The starting design was a nanobody of 113 residues, modelled against the side of a bacterial toxin from the HipA family of type II toxin-antitoxin systems. The target sequence may cover just one domain of that protein. Nothing here was measured: the structures were predicted, and each change in binding reflects how a computational model scored the interface.

Target sequence: MRRLIVYLAGVAVGDLEQDDSGLLEFRYRPEWLARDGASALSRSLPLQGASFRGKHARAFFAGILPEEEPRRRIASILGVSERNDFALLERIGGKRVLLHVTGQGRGA

Starting nanobody: DVQLQASGGGSVQAGGSLRLSCVASQNLSNIVVFGWYRQVPGSQRERVALILKDKKELAGSVEGRFTISRDNAKNSIYLQMNNLKPEDSAVYYCRAIYNGYYWGQGTQVTVSS

Folding the sequences together gives this model.
């Protein structure tokens, strides 16, 4: 079983695992859930203690990767299967999934 | 931690041109993806133009009208948008995939008929 630590703007928010069957499972860390002002990564991953398995975890994590031909090209560059979301994430970020959005206020 | 700053949006009449710029806060020499997405209210972000290492990919709807380019010395990419149409109106977002997944703030493009 392999595990990646998921960070949002430098703060660890959860863990993404892949079991021996290739199924993805994501869980928020208790310290993230307890944080004032914590936000969900997406509507498909609401704040909760229980993990997200299969399609719910895949929907978000596959969604941060490119689709279609760009995905195939990136997979080829990285030397992994385009069908393996976990391997793509690991080859891009090592043991981490780093998520960051530059703030809205810069455009005002 | 990578910051992406997009600029160059504005209003233009149909048939006009705009050039968007995106500056990364650090050198992204080993970047996997650098490019542009756009979003209209109520819709998902859609791919516009990407640089995938040394290959450019453009959405079919903008092919022949838009050009993406990169200036590594300035840690920047550019989107030259020619022959703009009202359906090109959207918020344009810069994106990078390097050692993580980074989005810039949006820059509004509005094309009037």
């Amino acid at each position: 079983m392999r595990r990646l630590i998921v960070y949002l703007a430098g703060v660890a928010v959860g863990d993404l695992e892949q079991d021996d069957s290739g199924l993805l499972e994501f869980r928020y860390r208790p310290e993230w859930l307890a944080r004032d002002g914590a936000s969900a990564l997406s509507r498909s991953l609401p704040l909760q203690g229980a993990s997200f398995r299969g399609k719910h975890a895949r929907a978000f994590f596959a969604g941060i990767l490119p689709e279609e031909e760009p995905r195939r090209r990136i997979a080829s560059i990285l030397g992994v299967s385009e069908r393996n979301d976990f391997a793509l994430l690991e080859r891009i970020g090592g043991k981490r999934v780093l998520l960051h959005v530059t703030g809205q206020g810069r455009g005002a | 931690d990578v910051q992406l700053q997009a600029s160059g949006g504005g209003s233009v009449q149909a048939g006009g041109s705009l050039r968007l710029s995106c500056v990364a806060s650090q050198n992204l020499s080993n970047i996997v993806v650098f490019g542009w997405y756009r979003q209209v209210p109520g819709s998902q972000r859609e791919r516009v133009a990407l640089i995938l290492k040394d290959k450019k990919e453009l959405a079919g709807s903008v092919e022949g009208r838009f050009t993406i380019s990169r200036d590594n010395a300035k840690n920047s990419i550019y989107l030259q948008m020619n022959n703009l149409k009202p359906e090109d109106s959207a918020v344009y977002y810069c994106r990078a995939i390097y050692n993580g997944y980074y989005w810039g703030q949006g820059t509004q493009v509005t094309v009037s008929s």

Residues are numbered sequentially along each chain, without an antibody numbering scheme. The nanobody covered two neighbouring surfaces. On a target helix bearing Pro70, Arg73, Ile74 and Ile77 lay Val32 and Val33 of CDR1, together with Leu50, Leu52, Lys53 and Lys55 of CDR2. Nearby, the nanobody's framework Arg47 formed a salt bridge with target Glu68, and its Glu57 sat close to target Glu69.

On the other surface, CDR3 residues Ile97 and Tyr101 met a hydrophobic patch, and Arg95 hydrogen-bonded to the target backbone. The main chain of nanobody Tyr101 and Trp103 paired with the target stretch from Leu98 to Thr102, as strands do in a sheet. The nanobody's N-terminus also reached target His100 and Thr102.

Each mutant carried one nanobody substitution and was compared with the parent sequence, meaning the best design up to that point.

With L52V, in CDR2, predicted binding was stronger. Leu52 had rested against Pro70, Arg73 and Ile74 of the target helix. Valine kept that packing, and its backbone gained a hydrogen bond to Arg73. The shorter side chain may have let the loop settle more snugly on the helix while still offering it a nonpolar surface. This mutant became the parent sequence.

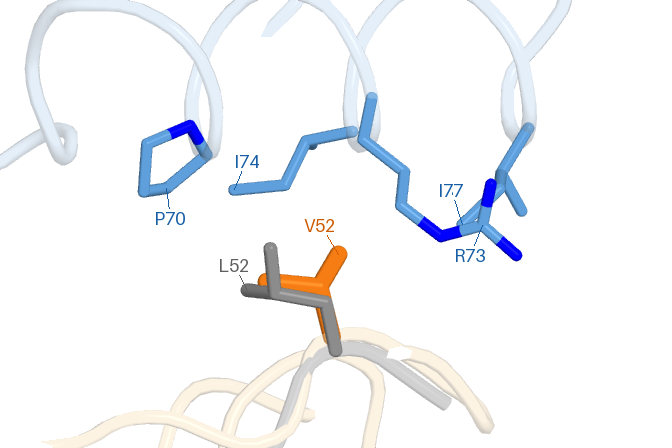
L52V beside target Pro70, Arg73, Ile74 and Ile77, with the old side chain in gray, the new one in orange and target residues in blue. These views use one predicted model apiece and draw its polar contacts as dashes; some don't hold up in repeat predictions, and the text doesn't count them.

L50M, also in CDR2, sent computed binding sharply down. Leucine had lain against the ring of target Pro70, whereas the methionine mutant could not be placed on the target with confidence. Both side chains are hydrophobic, so the difference may lie in shape: leucine is compact and branched, methionine long and flexible. Leu50 stayed.

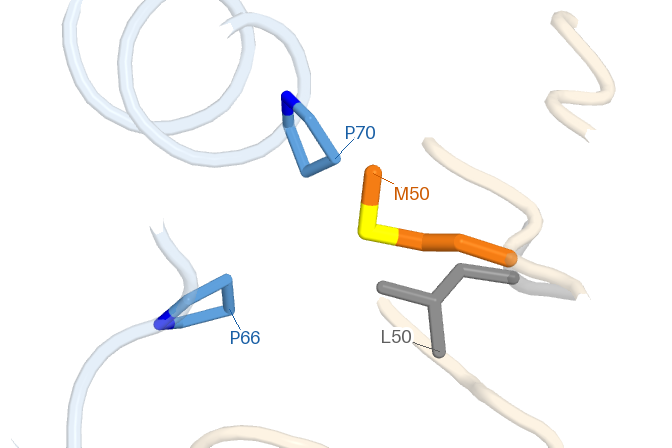
L50M laid onto the parent's pose, with target Pro66 and Pro70.

The L50K mutant was predicted to bind much more weakly, and it too lacked a reliable pose. Lysine brought a positive charge to a position that had faced the nonpolar ring of target Pro70. Since uncharged methionine had fared badly as well, the loss of leucine's branched shape is the more economical explanation.

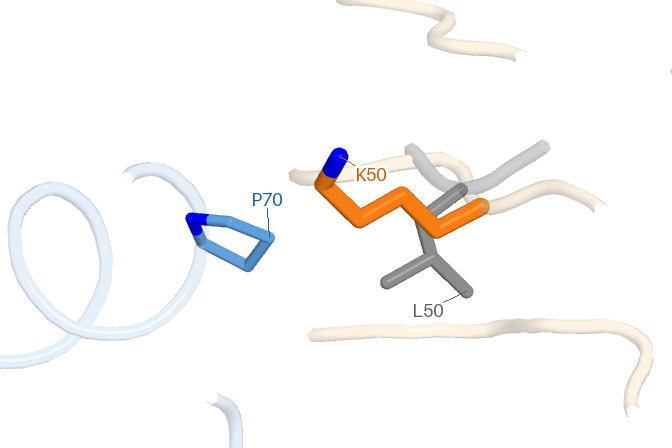
L50K next to target Pro70.

In CDR3, I97M was far inferior by the score. Isoleucine had bridged target Pro66, in a loop, and Ile92, in a helix. With methionine, no dependable binding mode emerged. Isoleucine branches close to the backbone and has few conformations, which probably made it a firmer filler for this gap.

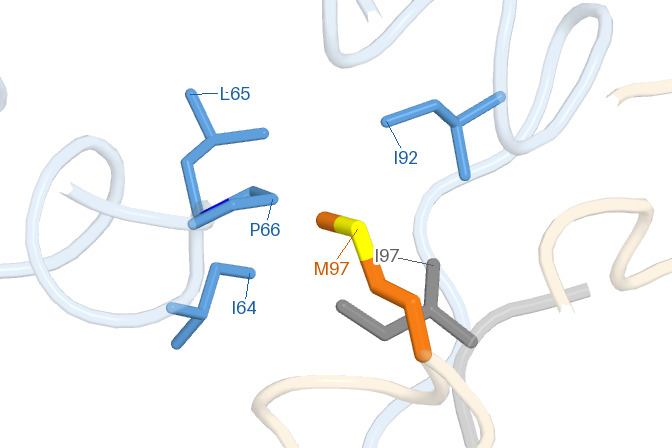
I97M among target Ile64, Leu65, Pro66 and Ile92.

Predicted binding was much weaker for Y101H. This CDR3 tyrosine had nestled among target Ile64, Leu65, Leu89, Ile92, Val97 and Leu99, while its backbone hydrogen-bonded to those of Leu98 and His100. The mutant's placement was uncertain. Histidine's smaller, more polar ring would be expected to fill such an oily pocket poorly, so the tyrosine was kept.

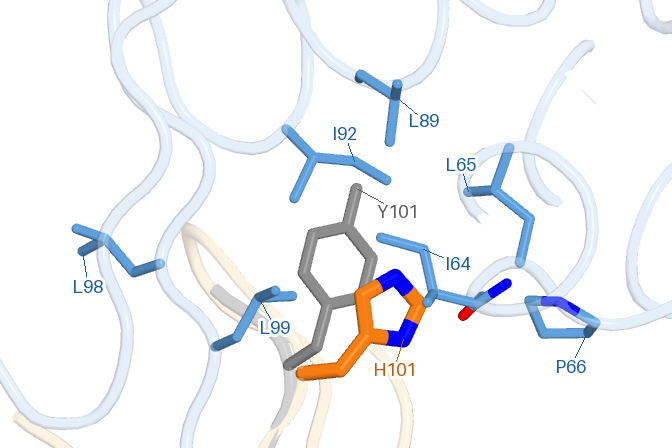
Y101H overlaid on the parent's pose, with target residues including Ile64, Leu65, Leu89, Ile92 and Leu99.

Next door, Y102F made computed binding go down steeply. Tyr102 had leaned on target His100, and the phenylalanine mutant yielded no trustworthy pose. The substitution removed only a hydroxyl group, which had no evident hydrogen bond to the target, so the contacts do not explain a loss of this size.

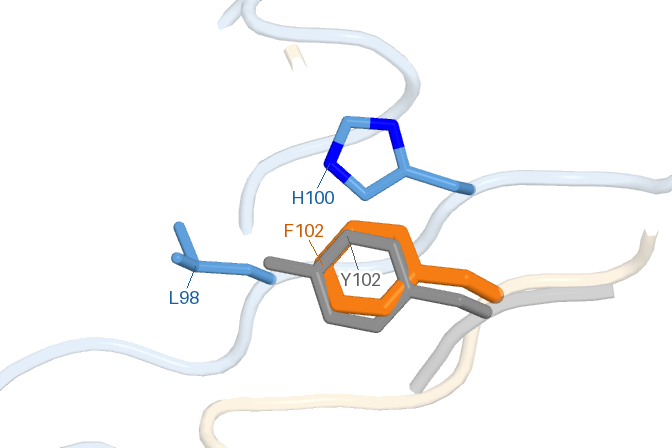
Y102F placed on the parent's pose, near target Leu98 and His100.

R95N, at the base of CDR3, was predicted to bind far more weakly. Arginine had hydrogen-bonded to the backbone of target Ile64. Asparagine made no consistent contact with the target, and the nanobody adopted a different pose. Although asparagine can donate hydrogen bonds, it was probably too short to supply this one.

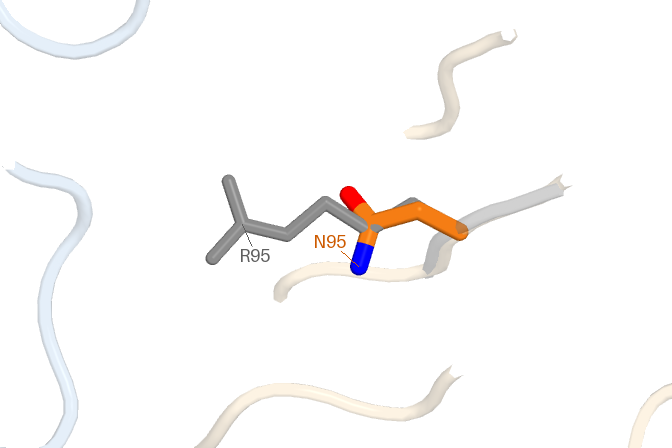
R95N with the parent laid onto the mutant's pose, where no target residue is close enough to be drawn.

For K53W, in CDR2, predicted binding was far weaker. Lys53 had packed against Ile77 on the target helix, as the hydrocarbon stem of a lysine can. Tryptophan might seem a natural partner for isoleucine, but the model found no convincing arrangement for this mutant. The rigid indole may have been too bulky for the site, or the lysine's charge may have mattered.

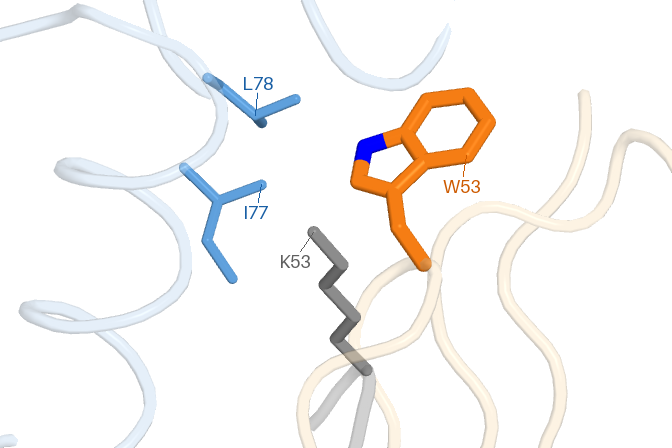
K53W beside target Ile77 and Leu78.

The CDR3 mutant N99V scored as greatly inferior to the parent sequence. Asn99 had only grazed target Ile92, Gly93 and Leu98, yet with valine the pose became unreliable. Such light contacts cannot account for the result. Asparagine often supports tight turns, so it may have been shaping the loop that presented Tyr101.

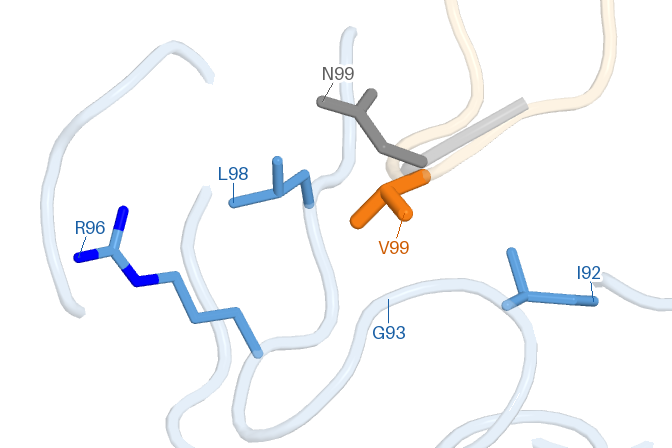
N99V superposed on the parent's pose, with target Ile92, Gly93, Arg96 and Leu98.

Computed binding went far down with Y101D, and no well-defined complex was obtained. Aspartate removed the ring that had occupied the target pocket around Leu65, Leu89 and Ile92. In the parent's pose, it would also have put a charge among hydrocarbon side chains. Like histidine, it was probably too small and too polar for the site.

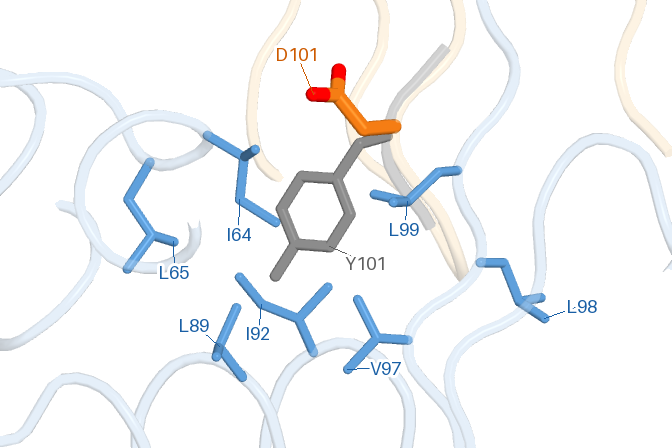
Y101D laid onto the parent's pose, with target residues including Leu65, Leu89, Ile92, Val97 and Leu99.

R95L also made predicted binding much weaker. Leucine's side chain could not replace the arginine's hydrogen bond to the backbone of target Ile64, and the mutant had no secure placement. Together with R95N, this suggested that the position needed both reach and a hydrogen-bond donor. Arg95 was retained.

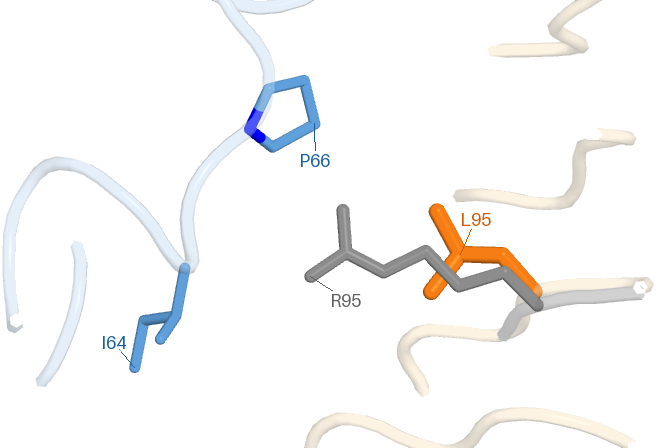
L95 of the R95L mutant on the parent's pose, near target Ile64 and Pro66.

The E57Y mutant, altered in CDR2, was predicted to bind more tightly. Glu57 had touched target Glu69 and Pro70, which put two negative charges close together. Tyrosine removed that pairing, kept the packing on Glu69 and Pro70, and extended it to Arg73. Elsewhere, nanobody Leu50 gained contact with target Pro66. Relief of repulsion and the broad face of the aromatic ring could both have contributed. The parent sequence now carried L52V and E57Y.

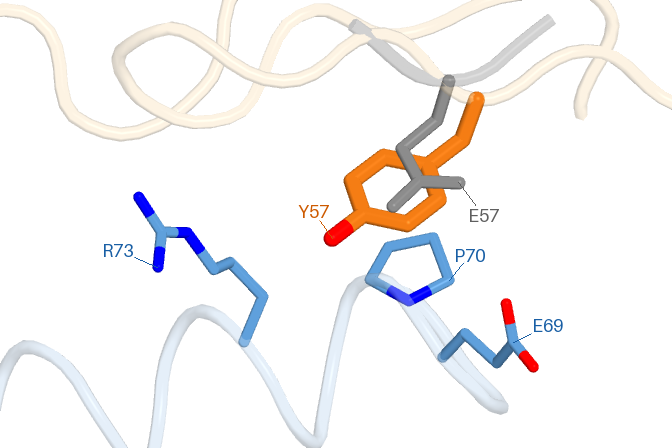
E57Y with target Glu69, Pro70 and Arg73.

D54V, in the same loop, left computed binding about the same. Asp54 had formed a salt bridge with target Arg73, which valine merely brushed. Salt bridges near solvent often yield little net gain, because both charges must give up water to pair, and that may have applied here. The parent sequence was unchanged.

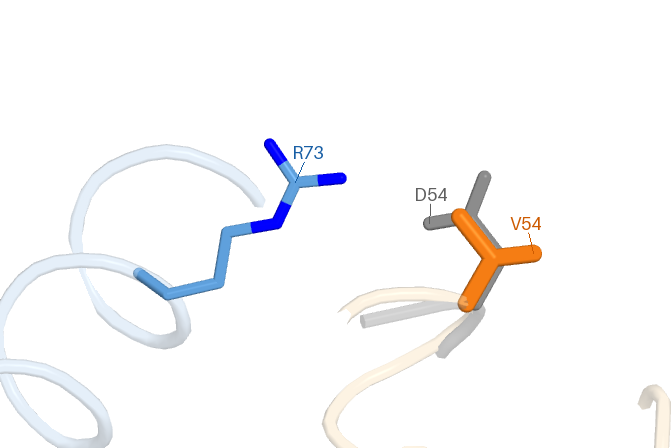
D54V next to target Arg73.

Back in CDR3, G100L was markedly inferior by the score. Gly100 had made only glancing contact with target Ile92 and Leu98, and the leucine mutant could not be docked with any certainty. Glycine allows backbone angles that other residues resist. A bulky side chain just before Tyr101 may have distorted the turn or crowded the pocket.

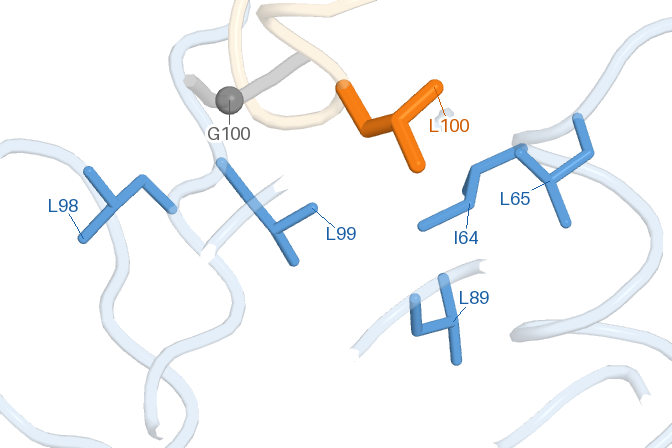
G100L overlaid on the parent's pose, with target Ile64, Leu65, Leu89, Leu98 and Leu99.

With N99M, computed binding dropped a long way. Methionine might have enlarged the faint contact that asparagine made with target Ile92, Gly93 and Leu98, but no credible pose resulted. A branched and an unbranched hydrophobic residue had now behaved alike here, consistent with a role for Asn99 in the loop's own conformation.

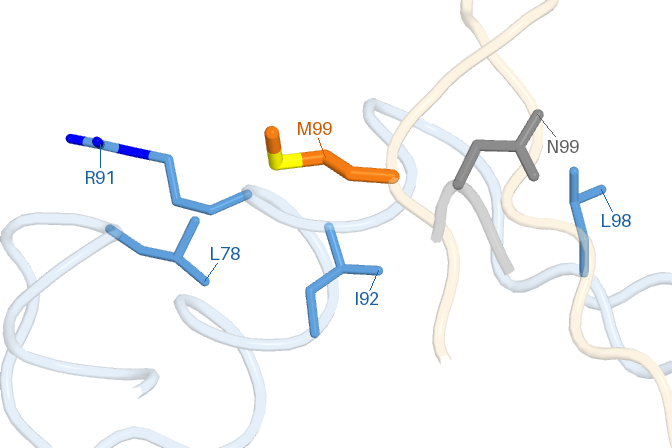
N99M placed on the parent's pose, with target Leu78, Arg91, Ile92 and Leu98.

D54L was neither superior nor inferior by the score to any clear degree. Like valine, leucine gave up the salt bridge and scarcely reached target Arg73. The agreement between these mutants suggested that the ion pair contributed little overall, and that added hydrophobic bulk found little to cover. Asp54 remained in the parent sequence.

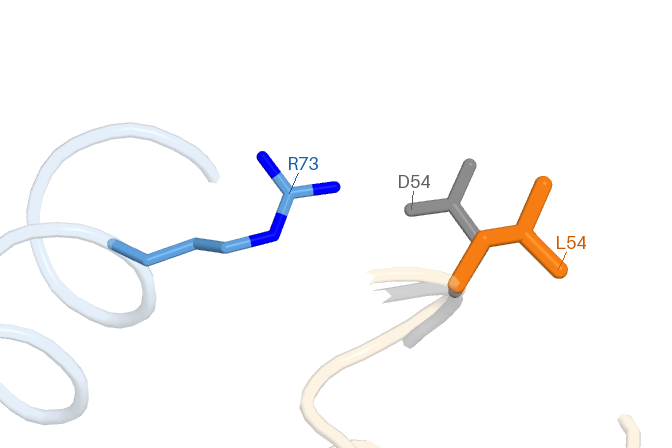
D54L beside target Arg73.

Predicted binding was far weaker with Y101W, for which the model settled on no clear pose. Tryptophan preserved aromatic character, but its fused rings may not have fitted where tyrosine had lain, between target Ile64, Leu89, Val97 and their neighbours. With smaller and larger residues both disfavored, the pocket appeared to select for shape as well as hydrophobicity.

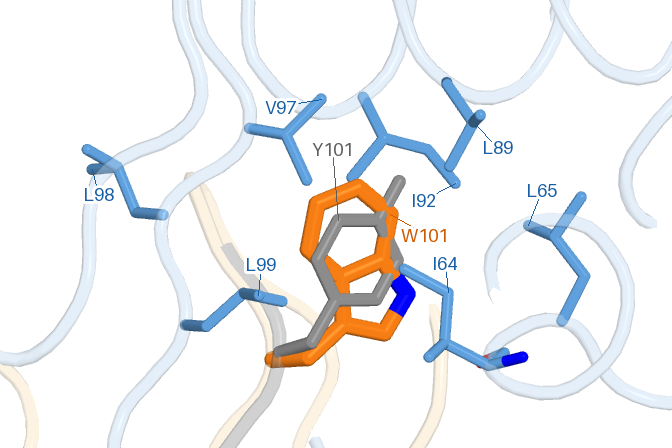
Y101W among target residues including Ile64, Leu65, Leu89, Ile92 and Val97.

Y101H, tried again on the parent sequence containing Tyr57, was once more predicted to bind much more weakly. The tyrosine's pocket packing and backbone pairing with target Leu98 and His100 gave way to an uncertain pose. The gain in CDR2 evidently did not compensate for the loss of this side chain.

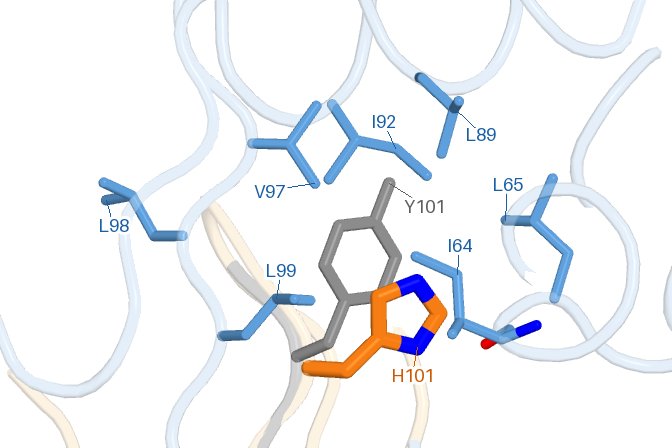
Y101H superposed on the parent's pose, with target residues including Ile64, Leu65, Leu89, Ile92 and Leu99.

The best design overall combined L52V and E57Y. Its predicted binding was much stronger than that of the starting nanobody, and its interface was modelled with confidence.

Final nanobody: DVQLQASGGGSVQAGGSLRLSCVASQNLSNIVVFGWYRQVPGSQRERVALIVKDKKYLAGSVEGRFTISRDNAKNSIYLQMNNLKPEDSAVYYCRAIYNGYYWGQGTQVTVSS

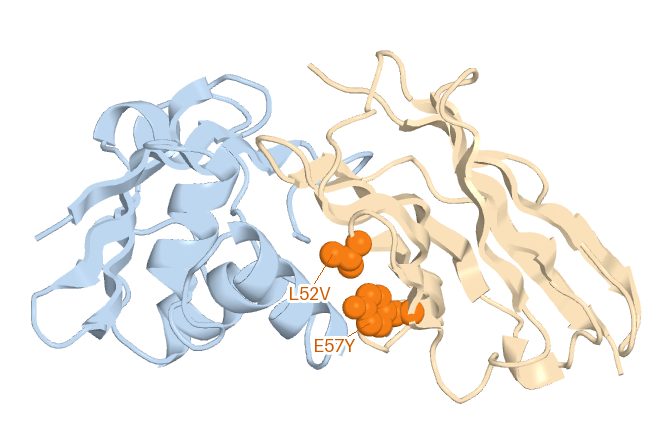
The whole final complex, with the target in pale blue, the nanobody in pale orange and the substituted side chains as orange spheres.

On the target's hydrophobic patch and adjoining strand, the predictions favored the original CDR3. Nanobody Tyr101 filled the pocket, Ile97 spanned target Pro66 and Ile92, and Arg95 reached the backbone of target Ile64. Tyr102 lay on target His100, while the backbones of Tyr101 and Trp103 paired with the strand. Asn99 and Gly100 were best left in place, probably for the loop's shape. Most unfavorable mutants lacked a reliable pose, so the reasons for these preferences remain inferences.

Along the target helix, the predictions favored compact, branched side chains, with Leu50 on target Pro66 and Pro70 and Val52 on Pro70, Arg73 and Ile74. They also favored a neutral aromatic residue at nanobody position 57 and lysine over tryptophan at 53, while position 54 tolerated the loss of its charge. The features to avoid, by these predictions, were an acid facing target Glu69, methionine in place of the branched residues at 50 and 97, lysine at 50, shorter side chains at 95, hydrophobic replacements in the CDR3 turn, and smaller polar or bulkier substitutes for Tyr101.